Scientist: The target is mannosylfructose-phosphate synthase from Bacillota. Its site is a mostly helical surface, with hydrophobic side chains bordered by positive charges.

Target sequence: MIKVMHYISKMNRGGQETFIMNLYRNIDRDKVQFEFLCTEPGIGDYDAEIKELGGKIFHIDLNCIKGKIKQLDNARRLYKYLKKRTQEIQVFHIHTQHAMEAFFSSLAAKLAGVKVVIVHSHNTSSLFHVKAHKIFKYLLNVMPIERFACSEAAGKWMFGNHKFRIINNGIDVDKFKFEQSVRKKIREKMGWKDNYIIGHVGRFNAQKNHQFLIEIFNEVKNYIPEAKLILVGTGELQENIRKHVEKLKLEDKVEFLGMREDVNRLYQGMDIMCFPSLFEGLPVVLVEAQESGLSCVISETITKEIDITKLLYRVSLESDSKVWCNKICELKKYMLDRSDMTTDIRNSGYDMKEEAKEIQKIYREKVSSNDK

Starting minibinder, 64 residues: MDDDDAFEKFLELFLENLKKFFKKKNLEDFLKNDGSEENERFAREFMRKVMRRFGDFSDDDFFR

Computed backbone of the complex, before any changes:
Amino acid sequence: MIKVMHYISKMNRGGQETFIMNLYRNIDRDKVQFEFLCTEPGIGDYDAEIKELGGKIFHIDLNCIKGKIKQLDNARRLYKYLKKRTQEIQVFHIHTQHAMEAFFSSLAAKLAGVKVVIVHSHNTSSLFHVKAHKIFKYLLNVMPIERFACSEAAGKWMFGNHKFRIINNGIDVDKFKFEQSVRKKIREKMGWKDNYIIGHVGRFNAQKNHQFLIEIFNEVKNYIPEAKLILVGTGELQENIRKHVEKLKLEDKVEFLGMREDVNRLYQGMDIMCFPSLFEGLPVVLVEAQESGLSCVISETITKEIDITKLLYRVSLESDSKVWCNKICELKKYMLDRSDMTTDIRNSGYDMKEEAKEIQKIYREKVSSNDK
Amino acid sequence: MDDDDAFEKFLELFLENLKKFFKKKNLEDFLKNDGSEENERFAREFMRKVMRRFGDFSDDDFFR
Repeated sequence: MIKVMHYISKMNRGGQETFIMNLYRNIDRDKVQFEFLCTEPGIGDYDAEIKELGGKIFHIDLNCIKGKIKQLDNARRLYKYLKKRTQEIQVFHIHTQHAMEAFFSSLAAKLAGVKVVIVHSHNTSSLFHVKAHKIFKYLLNVMPIERFACSEAAGKWMFGNHKFRIINNGIDVDKFKFEQSVRKKIREKMGWKDNYIIGHVGRFNAQKNHQFLIEIFNEVKNYIPEAKLILVGTGELQENIRKHVEKLKLEDKVEFLGMREDVNRLYQGMDIMCFPSLFEGLPVVLVEAQESGLSCVISETITKEIDITKLLYRVSLESDSKVWCNKICELKKYMLDRSDMTTDIRNSGYDMKEEAKEIQKIYREKVSSNDK
Repeated sequence: MDDDDAFEKFLELFLENLKKFFKKKNLEDFLKNDGSEENERFAREFMRKVMRRFGDFSDDDFFR
């Protein structure tokens, strides 16, 4: 039995958390079992499912000292915790977008005696402390760590010119496959029969850029009166975005759906997705949307590695919301066909059943190499 | 010295050496040279220096 401890803020519905859960559902849990060490308190969206799969969730208290560099104190606390756990866990798998956190957490784990330490890059930028990231990237990459990234761009961000392994953000392909009968049912259930549905799936944070999405939609409604904007997810900026919708008097055209278990059906009810993120590592949502045959208008900054199909259309974030609106209107005219994308998704390596076998093999190999 | 005290002393030495290395001018030069072998060498030398001054943690296992 290989126990892998995932180090993460909280298991809420987000891109990296969805990847971890897709993996967890598809590993042989008789041979590899997951534990989670969460740096934020409270119950995460995936916690109940984790427990059903036999996983354990632990919390580490990291936020106690004002006026000091939190990363050093967090490293102390993590070291003490892991020192007590080092005989129980074989792999410490760190999920982060910032090299400073990656450095101090990997340092704490290695010095505590954890044999296999993985740093997994899920993003191509950070909202904060970019200069600190650029410095600590070099210190991180001296460490004896395993380097995983969801894309070449995400690997470059965290590891620079150092060798790393691409771990594709695989999905449950069969779950997201487009079926016309599913589209008809979900549109009827949601009352979308006569609407043009513009969708977004993602956490309400600054990275996902919902405020600009609302501005784009405010333009779109003038040209597509039957348009509705569907927002799936929760997050810290949700109330700010709700107030913005109210300010623009869009309440009857914008639906806040919260967390959903049926996102696979919701994609099929959508006509287009608009995804103006400031930066992304490799968004699982766009893999899911492509398997569902759903055209997406996305930020130019998102890595072209995500272009598994021809369904992704880029616009610059420096462009006016009217430019984004024009692209949406242009795509509506062409009545895009919802083709079966399963072969494209599998051939590009995004079937999580196959990805899970490879990742499980890597865990086993790295643990065996360190059993000297 | 127990492992907890040793780790805390390591962090103090690490921070002290990091502050000395990244005085304003050195930091600006480091950021301008992003991607260079010079920055990689500095990082390796910095970490080896800090780990050697802290001999209770064997660097043979750390740098494997």

Colleague: The structures are computed, so every effect on binding is a prediction rather than a measurement.

Scientist: What does F14L+L31N+R44K do to the binder?

Colleague: Predicted binding is weaker, so the start remains the working design. Originally, F14 in helix 1 nestles against target F103, F104, F136 and L139, L31 meets target K131 and K134, and R44 grazes target V142. The variant cannot be placed reliably, but losing hydrophobic surface may hurt.

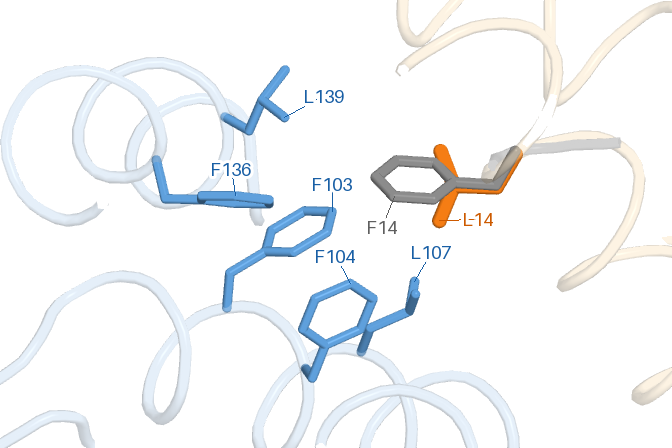
F14L beside target F103, F104 and F136, with the old side chain gray, the new orange and target residues blue. Here and below, any dashes link polar atoms that lie close in one sampled model; some don't hold up in repeat predictions, and the text doesn't count them.

Scientist: And D34V+F46L+F62M?

Colleague: It is a much poorer predicted binder, with an uncertain pose, and is dropped. Valine cannot reproduce loop residue D34's salt bridge to target K137 or hydrogen bond to target Y138. The rings covering target L139, M143 and P144 also go, so the cause is not isolated.

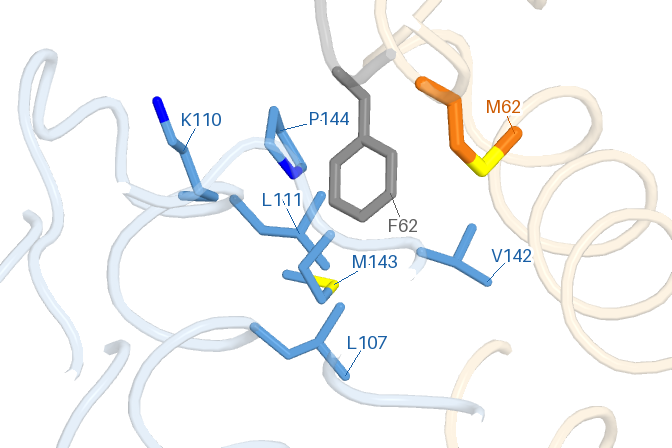
F62M overlaid on the earlier pose, near target M143 and P144.

Scientist: What about N33L+F57L+R64V?

Colleague: Predicted binding weakens, and the start stays. Loop residue F57 originally rests on target L111, while N33 and R64 only brush the target. Without a dependable new pose, the contacts offer little explanation.

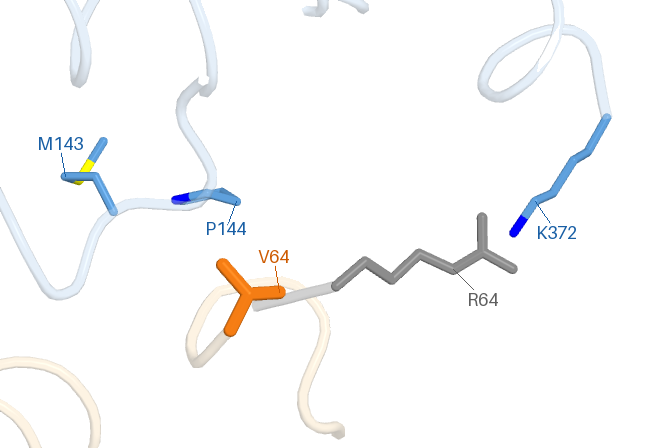
R64V overlaid on the earlier pose, near target M143 and P144.

Scientist: How does D4E+F57L fare?

Colleague: Predicted binding is stronger, making this the working design. In helix 1, E4 lies against target K80 as aspartate did. L57 lets go of target L111, and binder F62 and F63 lose target P144 and V142, respectively. These contacts do not explain the gain.

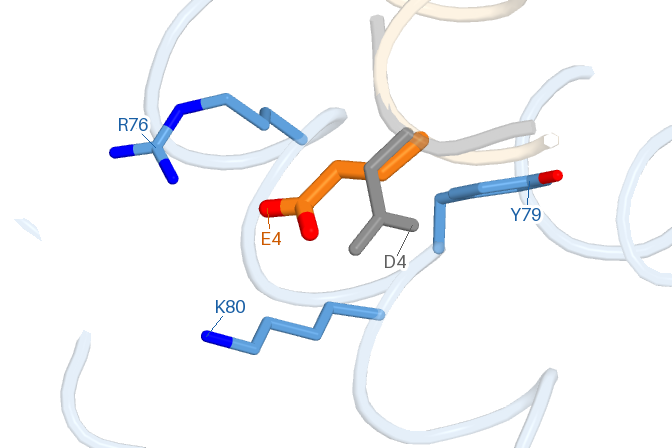
D4E beside target R76, Y79 and K80.

Scientist: What happens with E40Y+A43M+M51F in helix 3?

Colleague: Predicted binding is essentially unchanged, so none is kept. Y40 trades a hydrogen bond to target H162 for one to the target's N161 backbone, M43 reaches target L139, and F51 skims target L107. Binder F10 and F30 lose hydrophobic contacts, perhaps offsetting those additions.

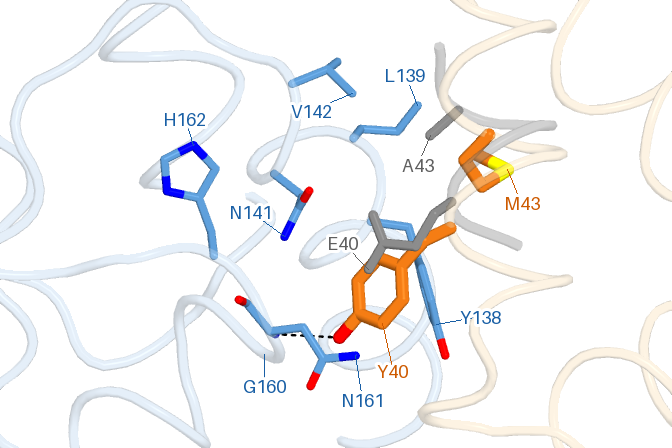
E40Y+A43M beside target Y138, L139 and N161.

Scientist: And D34E+E40Y+R44L?

Colleague: Predicted binding is far weaker, and the set is discarded. No trustworthy pose emerges. Glutamate keeps D34's charge, but its extra length may spoil the bonds to target K137 and Y138. The helix 3 changes could also contribute.

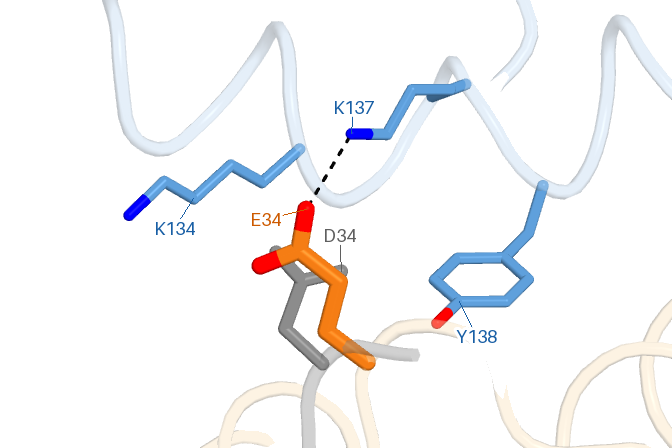
D34E beside target K134, K137 and Y138.

Scientist: What comes of L27I+N33K+A43M?

Colleague: A poorer predicted binder, so the working design stands. In helix 2, I27 hardly reaches target I135, which leucine fitted against, possibly because isoleucine branches closer to the backbone. K33 remains peripheral, while M43 again adds target L139.

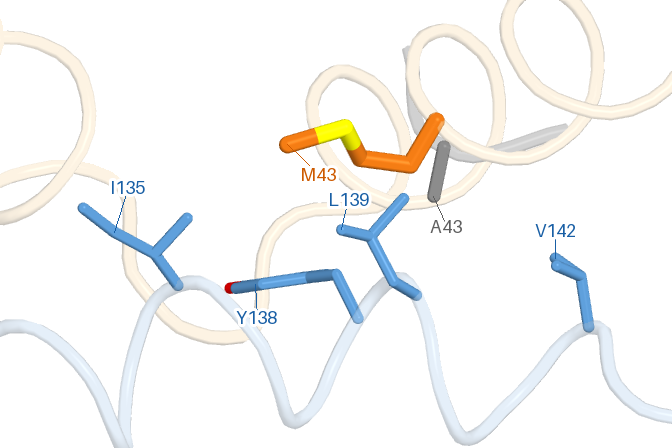
A43M beside target Y138 and L139.

Scientist: How about L18F+E40Y+M51F?

Colleague: This is a better predicted binder and becomes the working design. Where L18 in helix 1 grazed target F136, F18 covers both I135 and F136. Y40 lies along target Y138, N141, G160 and N161, hydrogen bonding to the N161 backbone. F51 has no stable contact. The rings at 18 and 40 plausibly fill out the interface. The earlier design with E40Y+M51F also carried A43M, so F18's share is not isolated.

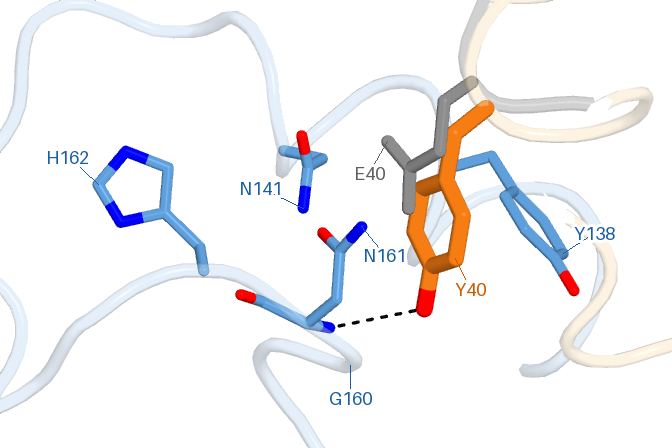
E40Y beside target Y138, N141 and N161.

Scientist: What does N33K+R53E+L57F give?

Colleague: Stronger predicted binding, and all three changes carry forward. Restored F57 regains target L111, and binder A43 picks up target L139, though contacts with target G160 and V142 slip. K33 still only brushes target Y138, and position 53 stays off the interface. The regained packing may help, but an earlier design improved while losing it.

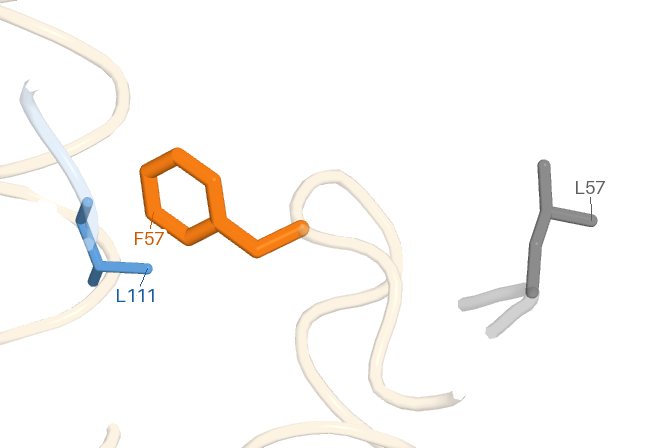
L57F beside target L111, with the old binder overlaid on the new pose.

Scientist: And the loop changes F22M+F63W?

Colleague: Predicted binding is weaker, so both phenylalanines stay. M22 loses the ring's contact with target I135, and binder A43 loses target L139. W63 keeps target V142 and adds P144, apparently too little compensation.

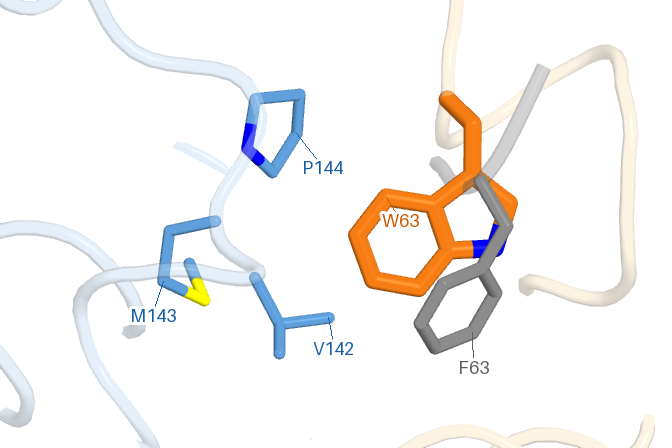
F63W beside target V142, M143 and P144.

Scientist: What about F7D+F18L+F22Q?

Colleague: It is a far poorer predicted binder and is set aside. F7 in helix 1 normally sits among target A75, R76, Y79, A108 and L111, while F18 and F22 cover target I135. The new pose is uncertain, but putting a charge in that pocket and removing three rings is probably costly.

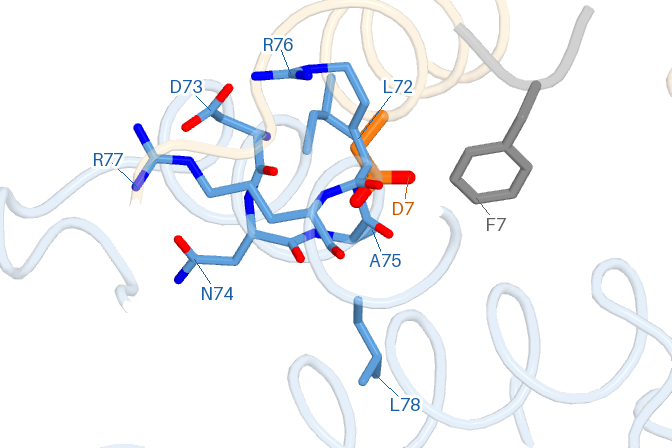
F7D overlaid on the earlier pose, near target A75 and R76.

Scientist: How does A43M+R44L do?

Colleague: Predicted binding weakens, and neither is adopted. The binder sits differently: position 43 moves from target Y138 and L139 to F103 and V142, while position 44 leaves the edge of target V142 to skim L107 and L111. Methionine fitted earlier without this shift, so its bulk alone is an incomplete explanation.

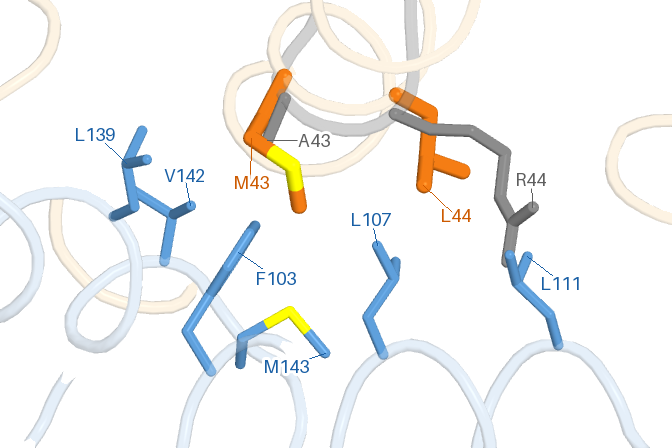
A43M+R44L near target F103, L107 and V142, with the old binder overlaid on the new pose.

Scientist: And D34E+F63W?

Colleague: Predicted binding is much weaker, leaving the working design in place. E34 forms salt bridges with target K134 and K137 but loses the hydrogen bond to Y138, and W63 only grazes target V142 and P144. Aspartate's geometry may matter more than an extra charge pair, though tryptophan could share the blame.

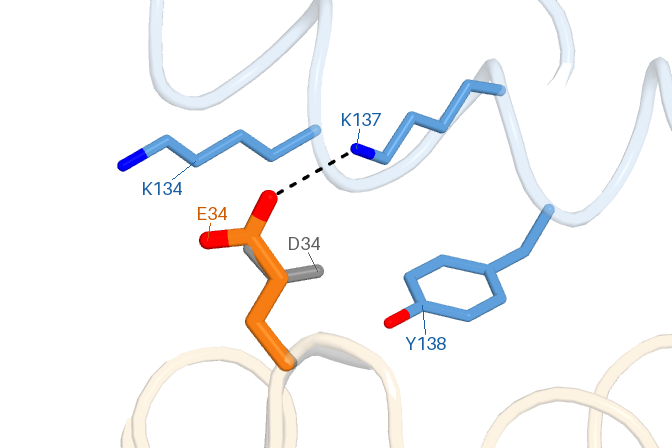
D34E beside target K134, K137 and Y138.

Scientist: What follows from E4D+L11R in helix 1?

Colleague: Much weaker predicted binding, so neither stays. L11 touches target L72 and F104, whereas arginine keeps only L72. D4 gains a salt bridge to target K80, but binder D3 loses its own to target K83, and binder F7 and E8 also shed contacts. A charge beside the hydrophobic patch may unsettle the helix.

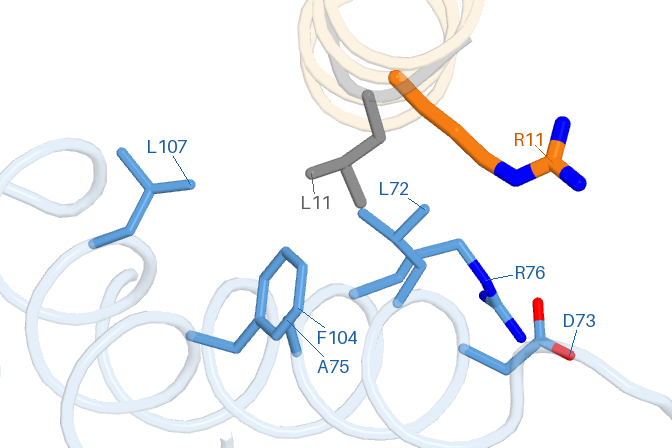
L11R beside target L72, R76 and F104.

Scientist: And D34Y+G35Y+Y40F?

Colleague: This is a much poorer predicted binder, cannot be positioned with confidence, and is dropped. It removes the charge that pairs D34 with target K137, and the Y40 hydroxyl that probably bonds to target N161. Replacing G35 may also distort the loop, whose backbone bonds to target Y138.

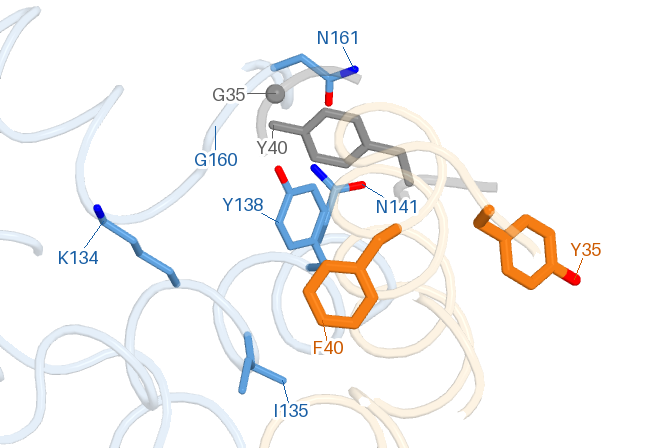
Y40F+G35Y overlaid on the earlier pose, near target Y138 and N161.

Scientist: Which design comes out best overall?

Colleague: The one carrying D4E+L18F+N33K+E40Y+M51F+R53E. Its predicted binding is far stronger than the start's, and its interface is modelled with confidence.

Final sequence: MDDEDAFEKFLELFLENFKKFFKKKNLEDFLKKDGSEENYRFAREFMRKVFREFGDFSDDDFFR

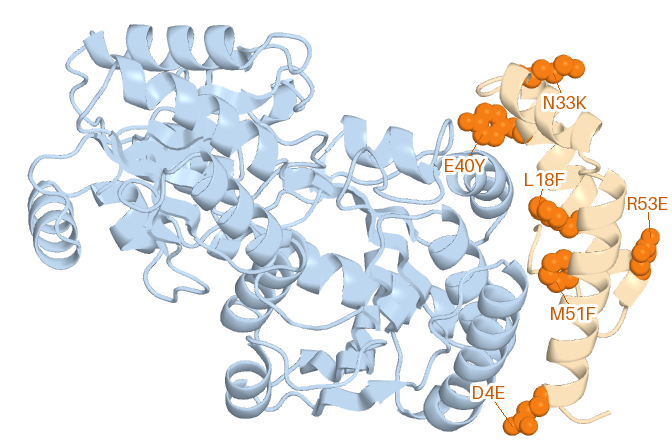
The final complex, with the target pale blue, the binder pale orange and side chains that differ from the start as orange spheres.

Scientist: What does this target want from a binder?

Colleague: The predictions favor a broad hydrophobic face. Binder F7, F10, L11, F14 and F18 cover the target from L72 and L111 across to F136. Binder F22 and L27 meet target I135, F46 and M47 meet target L139, and F51 and F57 meet target L111.

Around target Y138, they favor a short acid at binder position 34, glycine at 35, tyrosine at 40 and alanine at 43. They argue against charges at 7 or 11, shrinking the helix 1 rings, and lengthening or neutralizing D34. Because the changes come in groups, each single-position preference remains an inference.